Fitting a nanobody to a helix and loop of a Lentisphaerota protein

A site that mixes nonpolar side chains, acidic groups and exposed backbone poses a problem of balance: a binder must cover the greasy surface while compensating the polar groups that it strips of water. Here such a site is formed by a helix and an adjoining loop. The target is a low-complexity protein from unclassified Lentisphaerota, or possibly one domain of it.

Target sequence: MPEMKQSKMFHFLRDGKIEDFNRELQRGTAVDLENADLRGVDLRGCNLKGVSLKGAYMSYTDLRGLDLRFSNLEGASIKSAKISGAYFPENIMPEEILMSVTQGTRMRTVKHHVYEEKGKEQ

Starting nanobody: QVQLVESGGGSVQAGGSLRLSCAASGRTFSIGDMAWFRQAPGKERENVAVILLRSGSTYYAESVKGRFTISRDNAKNTVYLQMNSLKPEDTAVYYCAALIREGSPTVKNKIDFYWGQGTQVTVSS

Here is the predicted structure of the unmutated complex.
Amino acid sequence: MPEMKQSKMFHFLRDGKIEDFNRELQRGTAVDLENADLRGVDLRGCNLKGVSLKGAYMSYTDLRGLDLRFSNLEGASIKSAKISGAYFPENIMPEEILMSVTQGTRMRTVKHHVYEEKGKEQ
Amino acid sequence: QVQLVESGGGSVQAGGSLRLSCAASGRTFSIGDMAWFRQAPGKERENVAVILLRSGSTYYAESVKGRFTISRDNAKNTVYLQMNSLKPEDTAVYYCAALIREGSPTVKNKIDFYWGQGTQVTVSS
């Protein structure tokens, strides 16, 4: 379920007040965008370093040029989003990104197992 | 520096077939995922088909499922869209697209869509 969050941080994004969002983030204001309804929002210029977008709904969202490498995108969907020039986290494979932007699937992260390369030693 | 060139468009009667080609140059496509999009006059560009490089899996928009087939010839760096049972609603400019994750130190993890210039498909009733 897309969530219409009640926080001012969320509403800054919904209202296109990206500079206000960035300023408050820099002041250390807590941000909860998990499962947030960001459909159709223009996020260009937004600082999302360290901000979780887990499960966020970002269809038709403008993400061009954003640095998302340090954001949690697990379970987020970006159907028809504009993503050219964006930086995505290393733990999301290009296939997941293409499938989400074209089909609206939820992006999955690649998890590393904590054991060694057992197939080579066994 | 990827260049994508679509070809194979044209005019056809409803019920007819066309085969679109998307040839790539400048970089190898052996590691890239590809998609076809279309845009009818006054409408938003929409995805038509996807082919994933690693798995070879294909996906289609519901409006074309069963009529269109995407395929790849890695030796020719070419992706195809076979369009059968064409309808007037399929009239659009068709674009191929490639998703590339850049890996250089200055553009690491950058995602770009490379787009062709498009080829017109016109289906008359």

All structures and binding effects described here are computed predictions, not measurements. Each mutant is made from the running best, initially the starting nanobody, and compared with it. Changed residues always belong to the binder.

The first mutant combines I111L and F113L in CDR3. I111 rests against target I83, F88 and I97 and forms backbone hydrogen bonds with G85 and A86, while F113 covers target I83, L98 and V101. The interaction is predicted to keep about the strength of the running best, and neither change is adopted. L111 preserves the backbone bonds but leaves target I83, L113 only grazes target L98, and the salt bridge from binder K108 to target E90 is lost. The thinner contacts do not explain the even result.

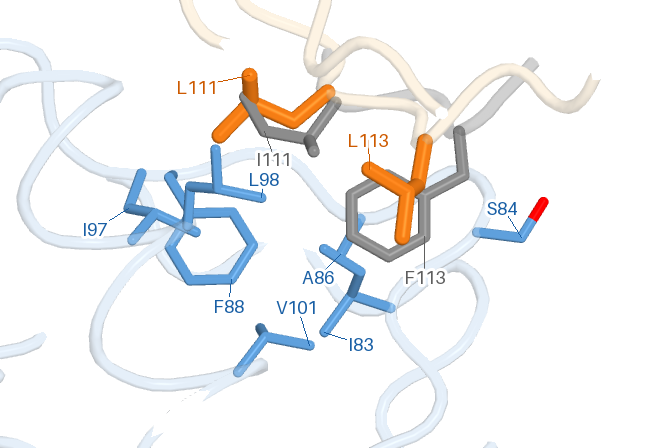
I111L and F113L, with old side chains in gray, new ones in orange, and target residues including I83, F88, I97 and L98 in blue. These views use one predicted model apiece and draw its polar contacts as dashes; the discussion ignores those that don't recur across predictions.

F113L alone replaces the ring lying on target I83, L98 and V101. This form is predicted to perform on a par with the running best and is set aside. Leucine merely brushes target I83, S84 and L98, which suggests that the aromatic packing is dispensable.

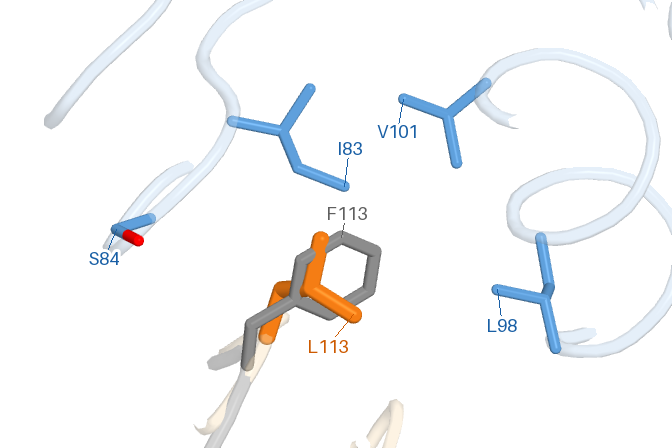
F113L beside target I83, S84, L98 and V101.

L52I and N109I come next. L52, in CDR2, touches target E95 and M99; N109, in CDR3, touches target R69 and pairs with the backbone of F88. The computed effect is a decrease in binding. Both isoleucines make only glancing contact, and binder R101 loses its hydrogen bonds to the target backbone. Branching close to the main chain may fit poorly at either position.

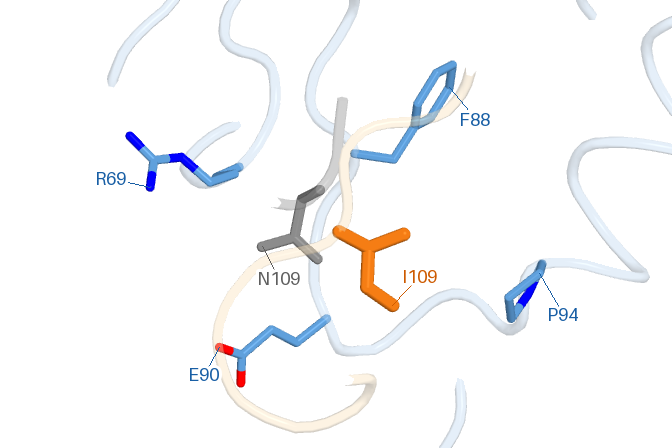
N109I with target R69, F88, E90 and P94.

L99M and K108I alter two CDR3 residues: L99 sits against target P94, I97 and L98, and K108 pairs with target E90. In the model, the mutant performs worse than the running best. Methionine keeps the leucine's partners, but I108 lies on target Y87, and binder R101 again loses its backbone bonds. The lost polar contacts may matter, although the first mutant tolerates losing the salt bridge.

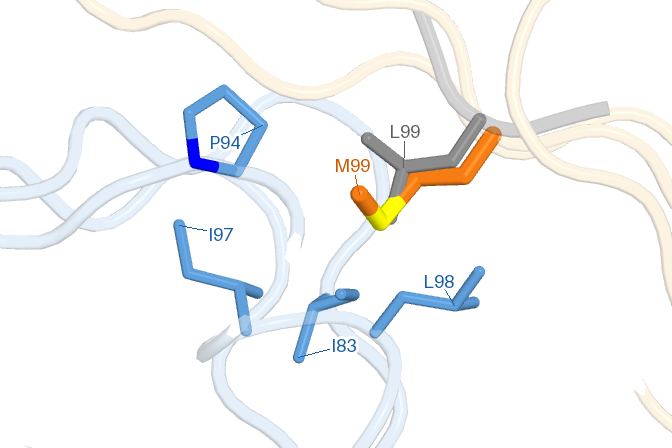
L99M among target I83, P94, I97 and L98.

R54K is paired with L99N. R54, in CDR2, touches target M93 and forms a salt bridge with E95, while L99 occupies the nonpolar patch on the target helix. With these changes, binding is expected to be far poorer. No reliable binding geometry emerges, so new contacts cannot be assigned. A polar amide facing a hydrophobic patch is a plausible cause.

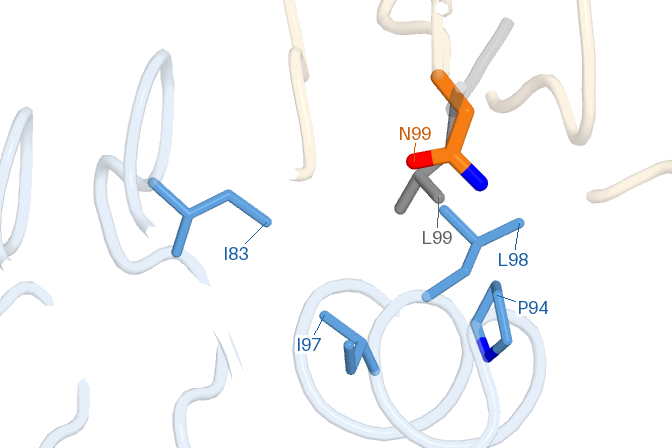
L99N with target I83, P94, I97 and L98.

L52Y and T106I replace the leucine on target E95 and M99 and a CDR3 threonine that skims target Y87. The predicted interaction loses strength against the running best. The binder's placement is again uncertain. Tyrosine may be too bulky beside the helix, but its effect cannot be separated from that of T106I.

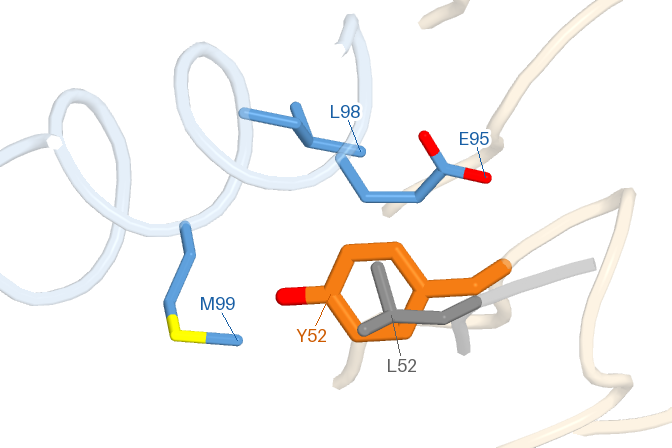
L52Y near target E95, L98 and M99.

D33G removes a CDR1 aspartate that touches target L98 and E95, close to the latter's negative charge. This form is predicted to perform better than the running best and takes its place. Glycine scarcely reaches target L98, and binder N109 gains contact with target E90. Relief of repulsion between carboxylates probably outweighs the lost packing.

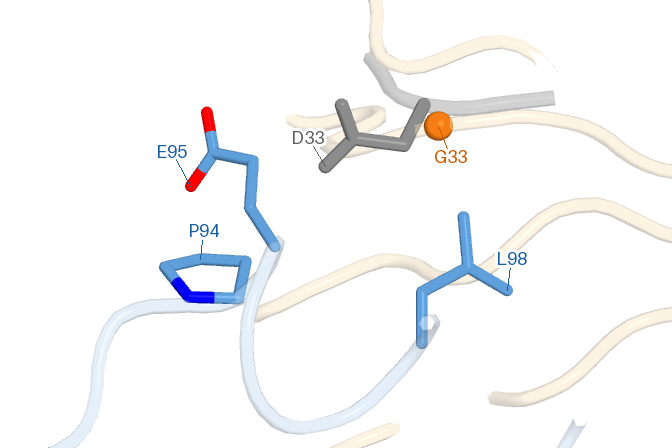
D33G beside target P94, E95 and L98.

R101K and I111V follow in CDR3. R101 now touches target P94 and donates hydrogen bonds to the backbone of E90 and I92; I111 lies among target I83, F88 and I97. The computed increase in binding is large, and both changes are carried forward. Lysine keeps the arginine's contacts and adds the backbone of target P89, while valine retains all of the isoleucine's. A compact ammonium group may suit this cluster of carbonyls, and valine may fit more easily, but neither change is tested alone.

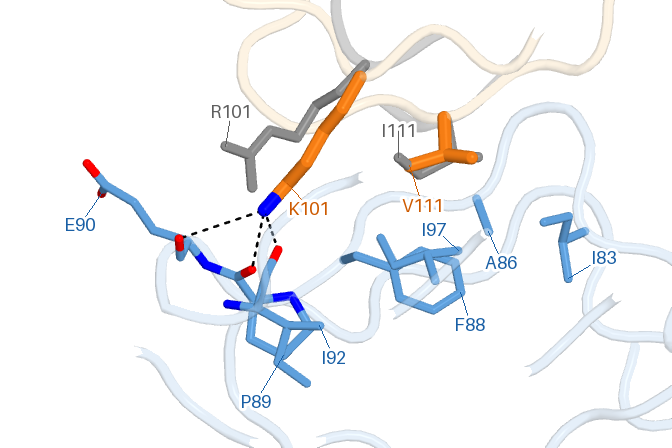
R101K and I111V with target I83, F88, P89, E90, I92 and I97.

Y59T shortens a CDR2 residue resting on target M99. The mutant is predicted to perform about as well as the running best, which stands. Threonine touches target Q103 instead, apparently an even exchange.

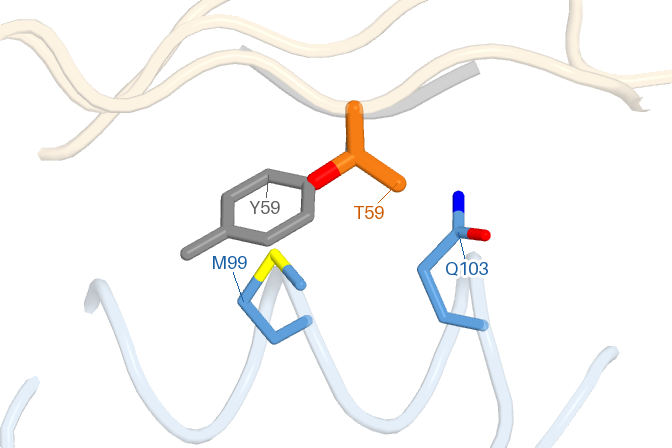
Y59T with target M99 and Q103.

R54K now appears alone, altering the salt bridge partner of target E95. Binding is expected to be comparable, and arginine stays. Lysine hardly contacts that glutamate, so the bridge seems to contribute little. This points to L99N as the likelier source of the earlier pair's large loss.

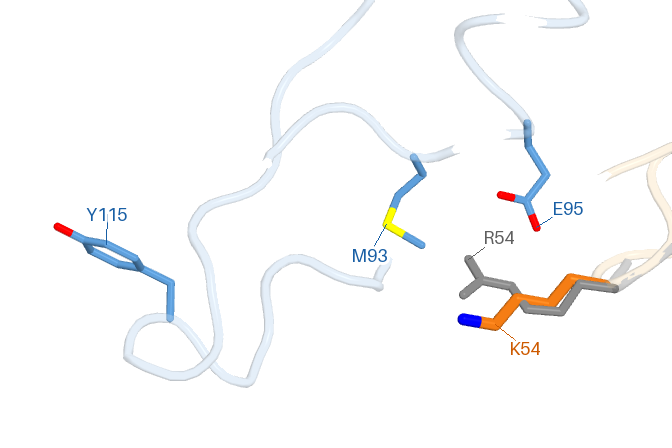
R54K near target M93, E95 and Y115.

L99K and N109I replace the leucine on target P94, I97 and L98 and the asparagine that meets target R69, E90 and the F88 backbone. The modelled interaction is far weaker than that of the running best, and no dependable arrangement of the complex is found. Burying a charge on the nonpolar patch is probably costly, though N109I may share the blame.

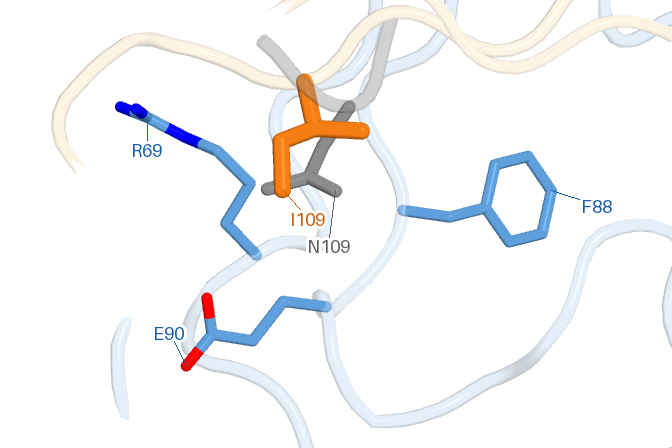
N109I beside target R69, F88 and E90.

G32N is combined with F113L. G32, in CDR1, lies just within reach of target P94 and E95, and F113 now covers target L98 and V101. This form is predicted to perform better and becomes the running best. N32 settles against target P94, L113 makes a backbone hydrogen bond with target S84, and binder framework residue E44 gains packing and a hydrogen bond with target Y60. The earlier neutrality of F113L hints that G32N matters, but the background has changed since then.

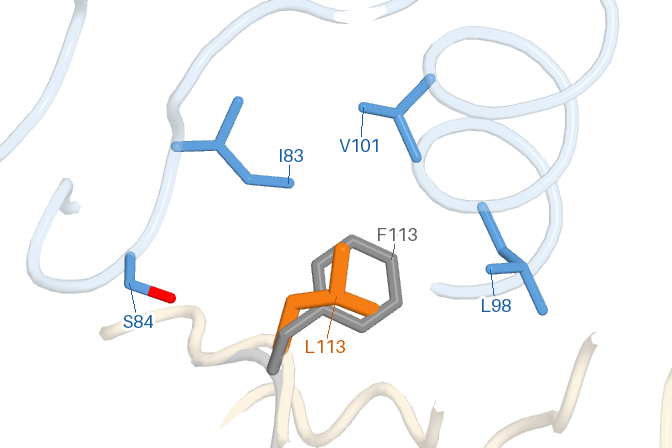
F113L with target I83, S84, L98 and V101.

N109M replaces the amide beside target R69 and E90, at a residue whose backbone pairs with target F88. The predicted effect is a large decrease in binding. Methionine keeps these contacts, but binder K108 loses its salt bridge to target E90. That loss alone hardly explains the size of the drop. A small polar residue may suit these charged surroundings better, consistent with both mutants containing N109I.

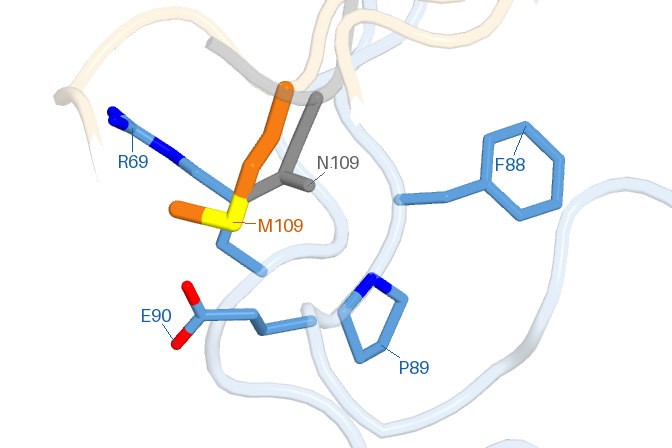
N109M among target R69, F88, P89 and E90.

L99Y enlarges the leucine on target P94, I97 and L98. In the model, this mutant performs far worse than the running best. Tyrosine touches the same residues, but binder V111 loses target I97 and binder K101 loses its bond to target P89, despite added packing elsewhere. The ring probably crowds its neighbors out of position.

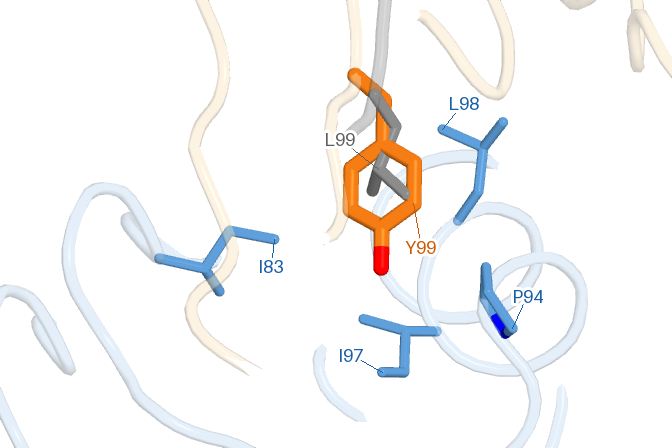
L99Y against target I83, P94, I97 and L98.

Y59N comes with D112V. Y59 now touches target M99 and Q103, and D112, in CDR3, hydrogen bonds to the backbone of target G85. Binding is expected to be far poorer. N59 retains the tyrosine's partners, whereas V112 loses the bond and only skims target S84. Since binder position 59 has already tolerated threonine, D112V is the likelier cause.

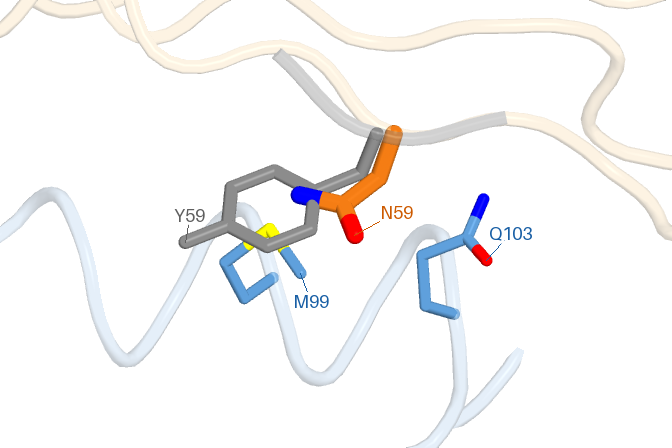
Y59N beside target M99 and Q103.

G33W and V107Y put aromatic rings where glycine grazes target L98 and a CDR3 valine grazes target Y87. The predicted interaction loses much strength against the running best. Y107 remains peripheral, while W33 lies on target L98; binder L99 loses target P94 and I97, and binder L52 loses target M99. Tryptophan seems to act as a wedge between binder and helix.

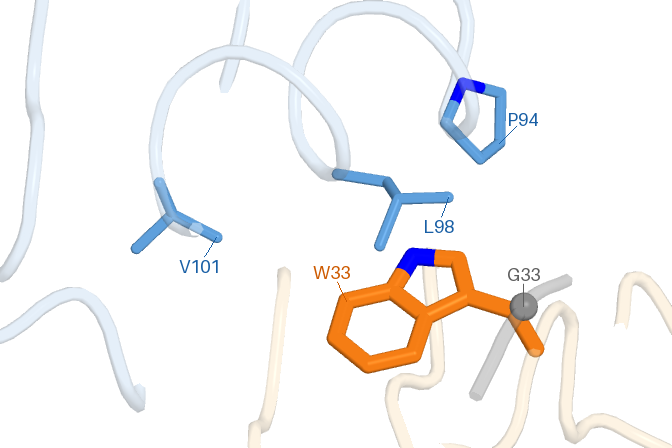
G33W with target P94, L98 and V101.

K101N and K110F replace two CDR3 lysines. K101 touches target P94 and bonds to the backbone of P89 and I92, and K110 lies along target G85 and Y87. This form is predicted to perform far worse than the running best. Both new residues keep the packing, but the hydrogen bonds of K101 vanish, as does the bridge from binder K108 to target E90. Asparagine is probably too short to reach the carbonyls, and new contacts nearby do not appear to compensate, though K110F may also contribute to the loss.

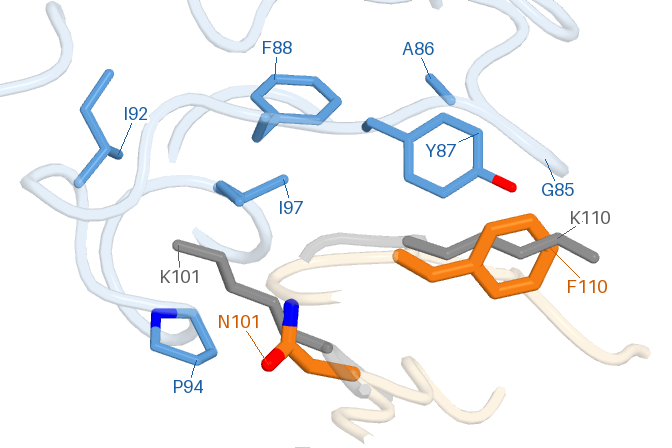
K101N and K110F with target G85, Y87, I92 and P94.

The best design overall carries G32N, D33G, R101K, I111V and F113L. It is predicted to bind far better than the starting nanobody, and its interface is modelled with confidence.

Final sequence: QVQLVESGGGSVQAGGSLRLSCAASGRTFSINGMAWFRQAPGKERENVAVILLRSGSTYYAESVKGRFTISRDNAKNTVYLQMNSLKPEDTAVYYCAALIKEGSPTVKNKVDLYWGQGTQVTVSS

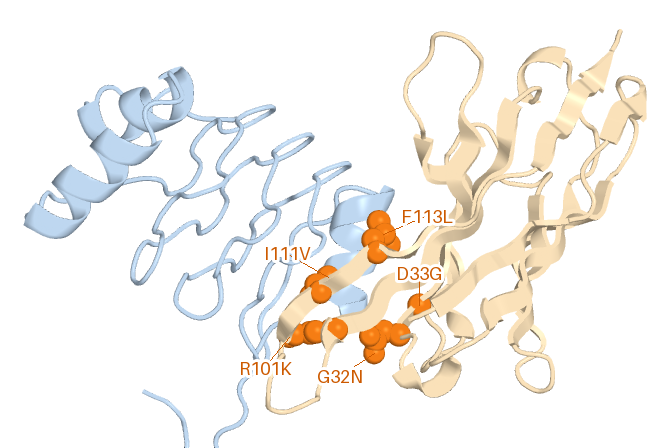
The whole final complex, with the target in pale blue, the binder in pale orange and the side chains that differ from the start as orange spheres.

On the target helix, the predictions favor a nonpolar side chain of moderate size at binder position 99. Leucine covers target P94, I97 and L98, and every mutant that replaces it fares worse. They also favor a minimal, uncharged residue at position 33, near target E95, and retention of leucine at 52. Asparagine at 32 and leucine at 113 are favored as a pair, while positions 54 and 59 allow some latitude.

Along the target loop, the predictions favor a CDR3 that satisfies the exposed backbone. Lysine at binder position 101 reaches the carbonyls and is favored together with a compact valine at 111, while asparagine at 109, aspartate at 112 and lysine at 108 appear worth keeping. The features to avoid are an acid or a bulky ring at 33, a polar, charged or aromatic residue at 99, a hydrophobic one at 109, and changes that give up the hydrogen bonds made at 101 or 112.